The target was a response regulator receiver domain-containing protein from Desulfocapsaceae, and the binder was a nanobody (VHH).

Target sequence: MKKLLYIEDNEAIRDLVRLILARRNDIEMFEAETGSEGIHLAFTIAPDIILVDITLPDMTGNEVLKQLREQVKTATIPAIAISGNGIDDTRHSSPGFDAYLEKPVNITSIYTTIDSLLS

Starting nanobody: QVQLVESGGGLVQPGGSLRLSCAASGIIFEDNLKGWYRQAPGKQRELVARSIYPDFTDYADSVKGRFTISRDNDKSTVYLQMNSLKPEDTAVYYCNIIVYDEKKQTYEESWGQGTQVTVSS

A model of the two together, with the target as the first chain:
Amino acid sequence: MKKLLYIEDNEAIRDLVRLILARRNDIEMFEAETGSEGIHLAFTIAPDIILVDITLPDMTGNEVLKQLREQVKTATIPAIAISGNGIDDTRHSSPGFDAYLEKPVNITSIYTTIDSLLS
Amino acid sequence: QVQLVESGGGLVQPGGSLRLSCAASGIIFEDNLKGWYRQAPGKQRELVARSIYPDFTDYADSVKGRFTISRDNDKSTVYLQMNSLKPEDTAVYYCNIIVYDEKKQTYEESWGQGTQVTVSS
Repeated sequence: MKKLLYIEDNEAIRDLVRLILARRNDIEMFEAETGSEGIHLAFTIAPDIILVDITLPDMTGNEVLKQLREQVKTATIPAIAISGNGIDDTRHSSPGFDAYLEKPVNITSIYTTIDSLLS
Repeated sequence: QVQLVESGGGLVQPGGSLRLSCAASGIIFEDNLKGWYRQAPGKQRELVARSIYPDFTDYADSVKGRFTISRDNDKSTVYLQMNSLKPEDTAVYYCNIIVYDEKKQTYEESWGQGTQVTVSS
């Protein structure tokens, strides 16, 4: 059982992603609604992978990544960025993520990206 | 702007069937999370069924095997086929679609105004 942390303030997309990932018996999903909550929960549960929305109510996803990388316990956790912007634009403006996904979300892309990073 | 119109509700005897329809306008329909919720008097609104695609569909335990969610993408319509209806299925049924708004770059919920289903002898 792999632990996935999804950091996203929008309940609608969390519902969507929850239904998408419910088909995966190998993944247990955890959710955070703010960057601060996500960082705290990442430290507490030590997830195997983190999915981070770039736009959060209290900070950017880039700041979330920065803080995760500053703590030994969370520094090596693979992190995926999700944004309404195109992948190349997000990679430029928010560098350092292990992978990038764009909105609207695509089931195949989410599965493929997760599997690639969990190897 | 997104508009959702439910229809198909009514009065039915226990064991009967109804088909609810929800016609959607103002969206590109196919890939959105579509759902049916219900609210009985004095109770909280609860999930009945939701689906992105047939393979990504979820039902409340109380309706599994009796209710089926489906869609017609050409008509931008989601359906709820309700069989073997029971008095406890009496509620206002609401259509819900989660839509990505390209301008706001965010997902938003859209709700219909509801259709009454009454199951009584």

The site combined a largely hydrophobic helical surface (A12, I13, L16, L19, I20, I107 and Y111), the charged helical residues D15, R18 and R23, and a more polar region formed by strand residues E8, D53 and K103 and loop residues N10, G84, N85, P104 and V105. The nanobody's CDR1 and CDR2 met the helices, while CDR3 reached across to the loops. Residues are numbered sequentially along each chain, without an antibody numbering scheme.

All structures and binding effects described here were predicted by computation, and none was measured. Each variant was compared with the parent sequence, meaning the best design up to that point.

The first variant, L33K+R50N+I52T, scored far below the starting design. In that design, L33 of CDR1 lay against target D15 and L16, and I52 of CDR2 covered target L16, L19 and I20, while R50 sat near the like charge of target R18. The variant could not be placed reliably on the target. Putting charged and polar groups where two hydrophobic side chains had met the helix was a plausible cause, although the edits were not tested separately.

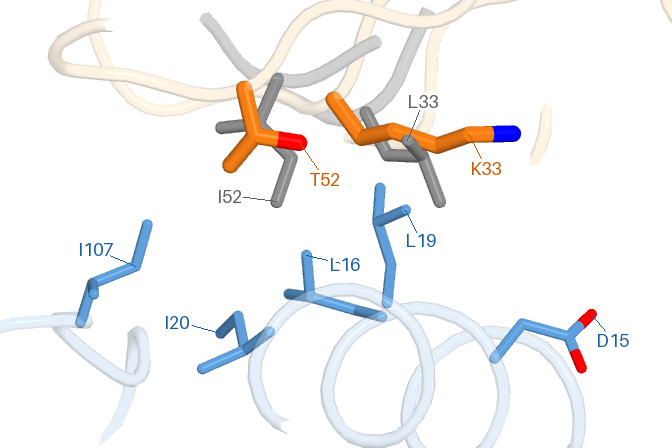
Binder edits I52T and L33K near target D15, L16, L19 and I20, with old side chains gray, new ones orange and target residues blue. Dashes in these pictures mark polar contacts in a single prediction; the text follows the consensus of the predictions, so the two can differ.

Y107F, in CDR3, was predicted to destabilize the complex severely. The binder's Y107 had touched target I13, L16, K103 and P104, bonded through its own backbone to target N10, and formed a side-chain hydrogen bond to the backbone of target V105. Phenylalanine keeps the ring and lacks only the hydroxyl, yet no dependable binding mode remained. This suggested that the bond to V105 was an important anchor.

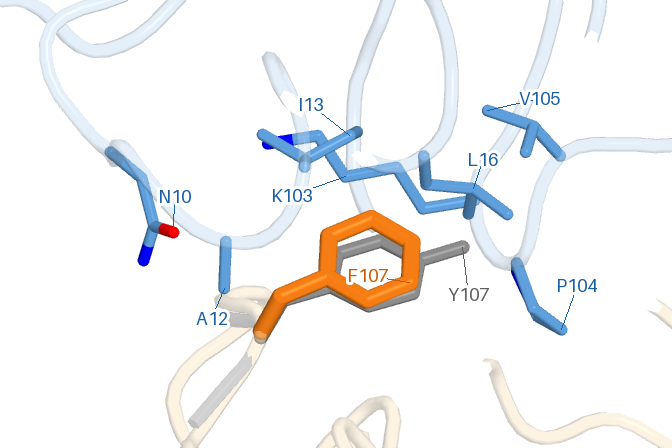
Y107F laid onto the earlier design's pose, with target N10, I13, L16, K103, P104 and V105.

S51Y+I98L+E102W was far inferior by the score. Binder I98 had rested against target A12, whereas S51 and E102 had only grazed target L19 and P104, respectively. The modelled binding mode became uncertain. Two bulky rings and a differently branched side chain arrived together, and the old contacts did not reveal which was responsible.

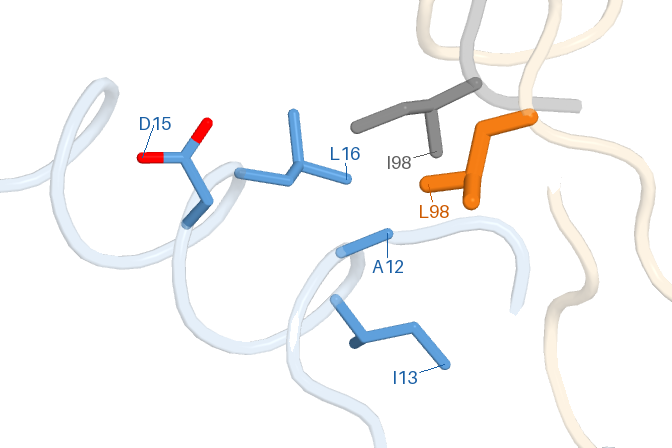
I98L beside target A12, I13, D15 and L16.

L33V+Y107V+E109V was predicted to bind much worse. It removed the binder's E109 from beside the like charge of target D15, but also shortened L33 and took away both the ring and the hydroxyl of Y107. No reliable arrangement emerged. Given the result of Y107F, losing the tyrosine may have been enough to mask any electrostatic benefit.

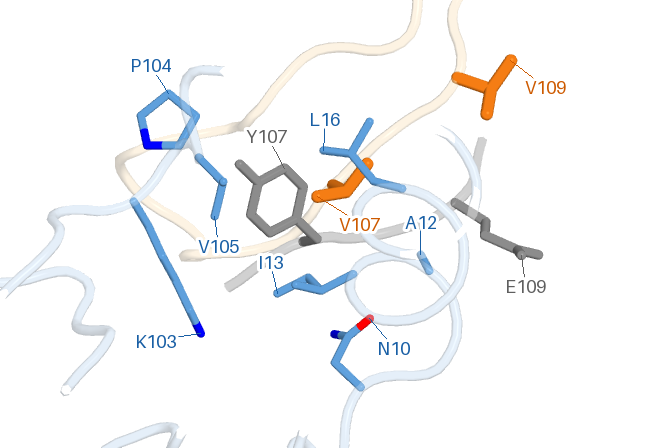
Y107V and E109V with target N10, A12, I13, L16 and V105.

The single edit D58G, in CDR2, was expected to hurt greatly. The aspartate had only brushed target L19, yet the glycine variant had no well-defined position on the target. So light a contact did not explain the result. Glycine allows the backbone more freedom, and it may have loosened the structure supporting CDR2.

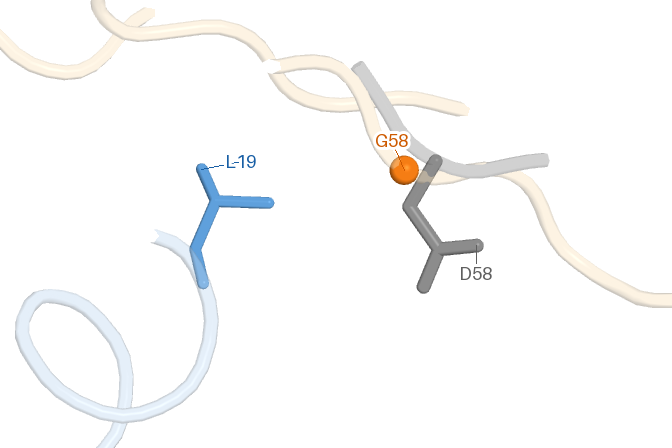
D58G near target L19.

L33Y+R50I+D55I also scored far below the parent sequence. Y33 gave up the leucine's contact with target D15, touched target I13 and L16, and hydrogen-bonded to the backbone of target V105. I50 met target L19 instead of sitting near R18, while I55 lacked the backbone hydrogen bond that D55 had made to target R23.

Elsewhere, binder E109 gained contact with target A12, but binder I52, Y53 and F56 lost their respective contacts with target L19, I107 and I20. The new interactions apparently did not compensate for this disturbance of CDR2.

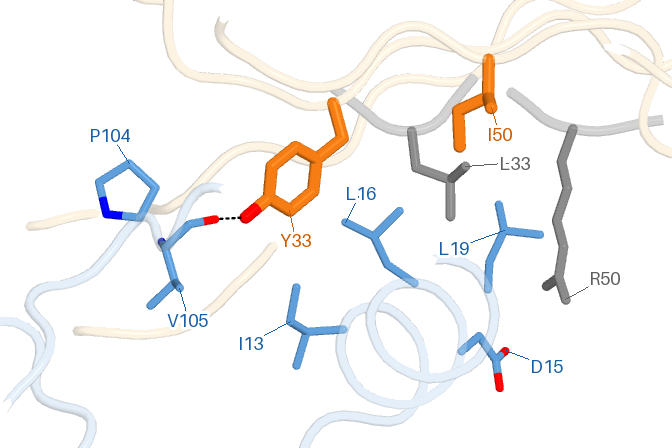
L33Y and R50I with target I13, D15, L16, L19 and V105.

D58Y+Y100F+T106R was predicted to destabilize the complex strongly, and its placement was uncertain. In CDR3, Y100 had lain against target K103 and P104, and T106 had hydrogen-bonded to target N10. An arginine at 106 could have been repelled by target K103, but the lost hydroxyl at 100 and the added bulk at 58 were also possible causes.

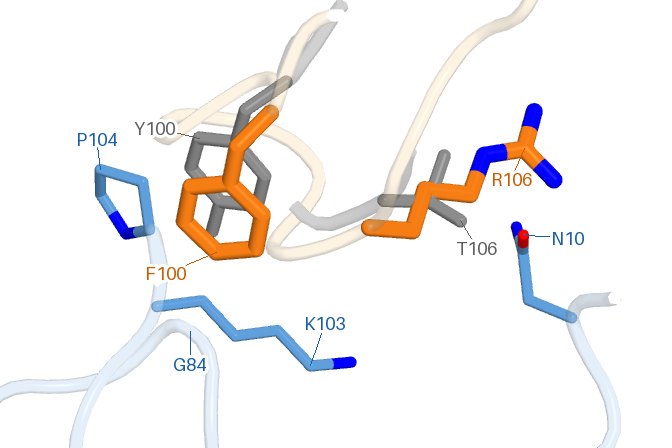
Y100F and T106R laid onto the earlier design's pose, with target N10, G84, K103 and P104.

T106E was superior by the score. The glutamate retained the threonine's hydrogen bond to target N10, fitted more closely against that residue, and added a salt bridge to target K103. It also approached the acidic target residues E8 and D53, but pairing with the lysine seemed to outweigh that repulsion. The edit was carried forward into the parent sequence.

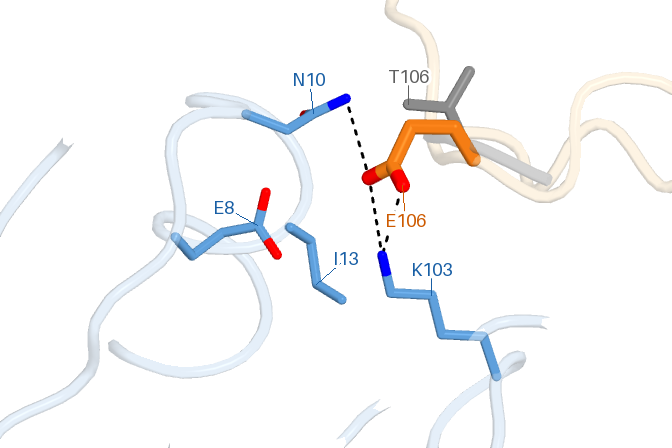
T106E among target E8, N10, I13 and K103.

L33F+T57A+I98V scored far below this new parent. It enlarged the binder side chain facing target D15 and L16, shortened the one facing target A12, and trimmed a threonine at the edge of target L19. No trustworthy complex was obtained. The fit along the helix may have been sensitive to shape even when hydrophobic character was preserved, but no single edit could be blamed.

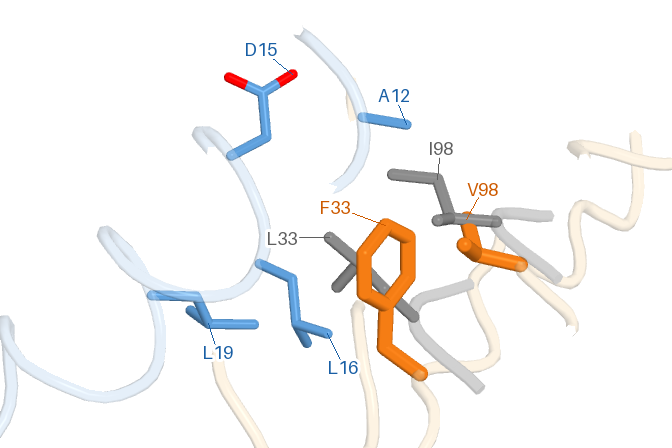
L33F and I98V with target A12, D15, L16 and L19.

E109S, in CDR3, was predicted to bind better. The glutamate had placed a negative charge near target D15, whereas the small, neutral serine made only a glancing contact with target A12. Since almost no new contact appeared, relief of repulsion was the likeliest explanation. The parent sequence now carried T106E+E109S.

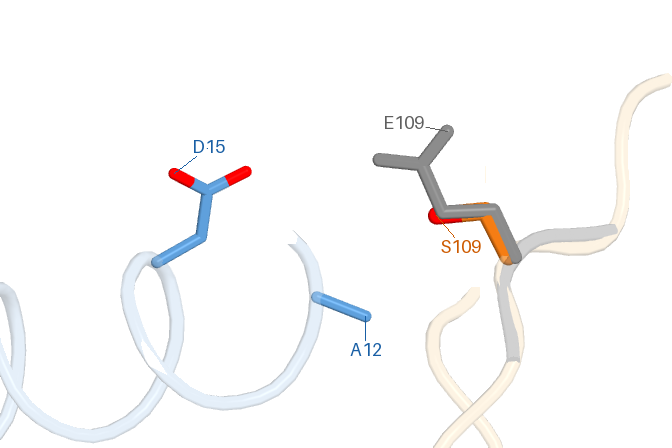
E109S near target A12 and D15.

D55Y+Y100M+Y107V was expected to hurt substantially, and it left the binding mode unresolved. It replaced the binder residue bonded to target R23 and removed both CDR3 tyrosines that had contacted target K103 and P104. Valine at 107 could not supply the hydroxyl bond to target V105, which fitted the earlier losses at that position.

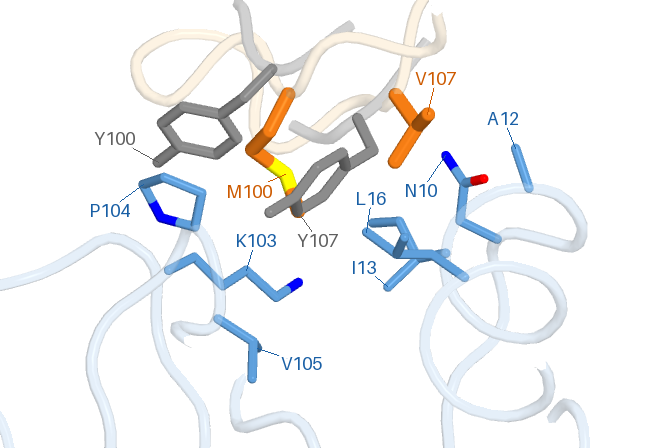
Y107V and Y100M with target N10, I13, L16, K103, P104 and V105.

D58Y+Y100M+S109W proved far inferior by the score. Although binder Y107 was retained, the variant could not be positioned with any certainty. Large rings replaced two residues that had only skimmed target L19 and A12, and a flexible methionine replaced the ring against target K103 and P104. Either crowding or the loss of that flat surface could have contributed.

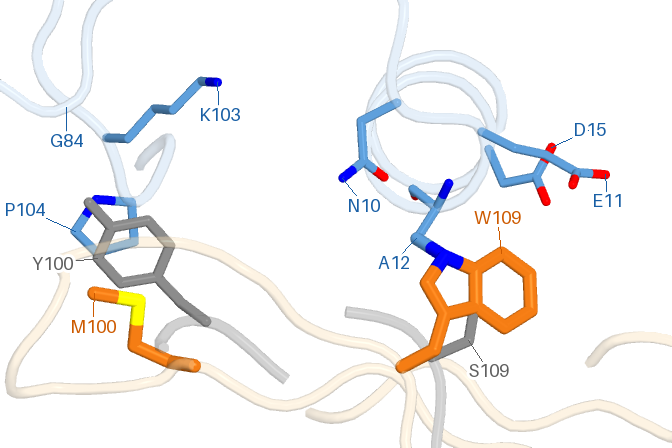
Y100M and S109W with target A12, D15, K103 and P104.

N32A+I52L+Q105R was predicted to stabilize the complex. Position 32 in CDR1 had no persistent target contact before or after. L52 kept the contacts with target L16 and I20 but released L19, which binder F56 now touched. R105 kept the glutamine's contact with target G84 and its hydrogen bond to target N85, while losing the bond to the G84 backbone.

Target K103 also gained closer contact with binder E106 and lost contact with binder Y107. This redistribution may have improved the fit, but the gain could not be assigned to any one edit. All three entered the parent sequence.

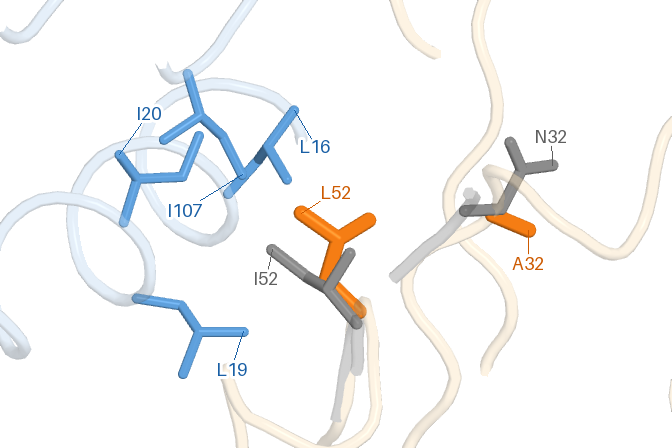
I52L and N32A with target L16, L19, I20 and I107.

D58S scored level with the parent sequence and was not kept. Like aspartate, serine only brushed target L19, and elsewhere binder R50 settled against target D15. Set beside the earlier D58G result, this suggested that position 58 did not need a negative charge, though it might need a side chain to restrain the backbone.

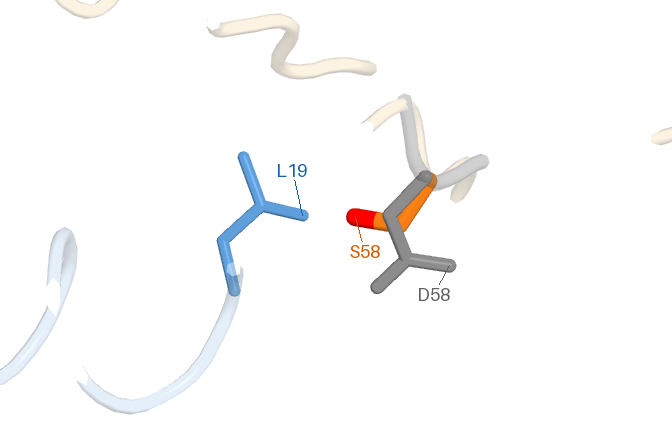
D58S near target L19.

D58Y+Y107S+S109K was predicted to bind far worse, with no credible placement on the target. Serine has a hydroxyl, but it was probably too short to reach the backbone of target V105 or to cover target I13, L16 and P104 as binder Y107 had. The larger side chains at 58 and 109 could have added to the loss, and any attraction between K109 and target D15 could not be judged.

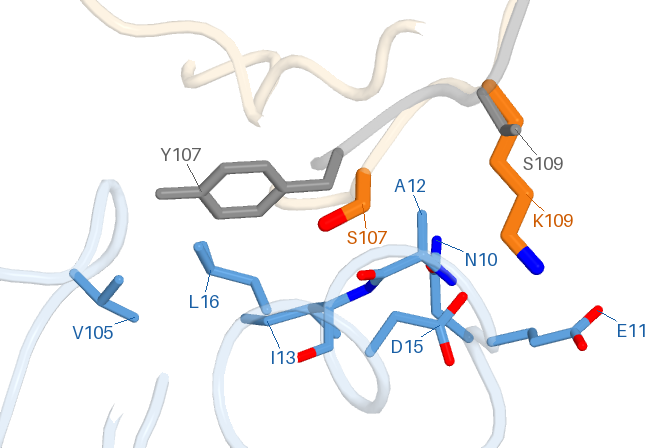
Y107S and S109K laid onto the earlier design's pose, with target N10, A12, I13, D15, L16 and V105.

R50Y scored below the parent sequence. By this stage, binder R50 formed a salt bridge with target D15, despite remaining near target R18. Tyrosine exchanged both interactions for contact with target L19. Binder L33 shifted from target D15 to L19, and binder Y107 gained contacts with target A12 and K103, but binder Y53 left target I107 and binder D55 lost its bond to target R23. The salt bridge therefore seemed worth its neighboring repulsion, perhaps because it also helped to position CDR2.

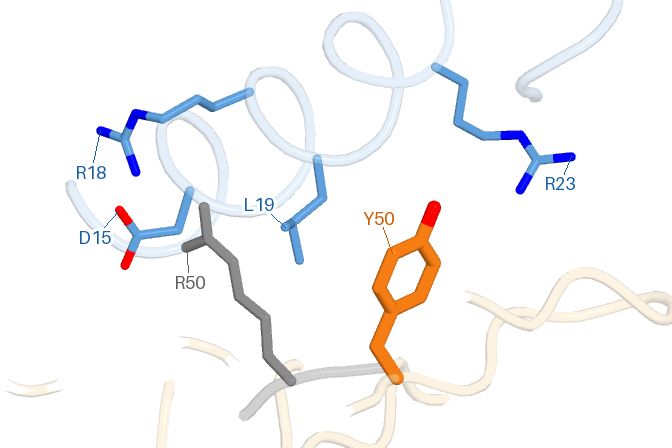
R50Y with target D15, R18, L19 and R23.

D55Q left the score essentially unchanged and was not adopted. The backbone hydrogen bond between binder D55 and target R23 gave way to a faint contact. That bond appeared dispensable here, so its loss alone was unlikely to explain the poorer variants in which it had also disappeared.

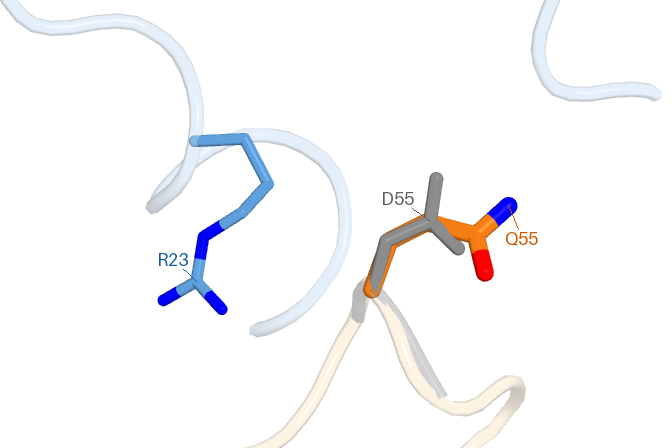
D55Q beside target R23.

The best design overall carried N32A+I52L+Q105R+T106E+E109S. It scored far above the starting nanobody, and its interface was modelled with confidence.

Final nanobody: QVQLVESGGGLVQPGGSLRLSCAASGIIFEDALKGWYRQAPGKQRELVARSLYPDFTDYADSVKGRFTISRDNDKSTVYLQMNSLKPEDTAVYYCNIIVYDEKKREYESSWGQGTQVTVSS

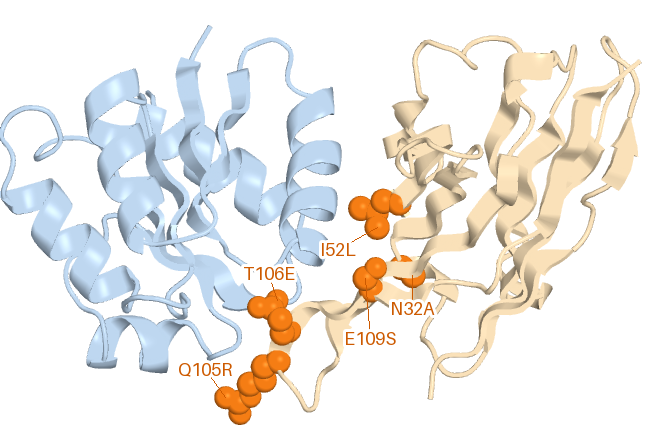
The whole final complex, with the target pale blue, the binder pale orange and the side chains that differ from the start as orange spheres.

The predictions favored a binder built around a tyrosine at 107, with its ring against target I13, L16 and P104 and its hydroxyl bonded to the backbone of target V105. Hydrophobic and aromatic binder residues covered the rest of the surface: L33 at target L16, L52 and F56 around target I20, Y53 at target I107, I98 at target A12, and Y100 at target K103 and P104. Variants that changed 33, 98 or 100 all scored poorly, though each also carried other edits.

Around this core, the predictions favored a glutamate at binder position 106 to pair with target K103, an arginine at 50 to pair with target D15, and a small neutral residue at 109. Position 105 reached target N85 with a long hydrogen-bond donor, while 55 tolerated glutamine and 58 tolerated serine. The changes to avoid were removing the hydroxyl at 107, placing glycine at 58, trading the salt bridge at 50 for an aromatic contact, and leaving a negative charge beside target D15.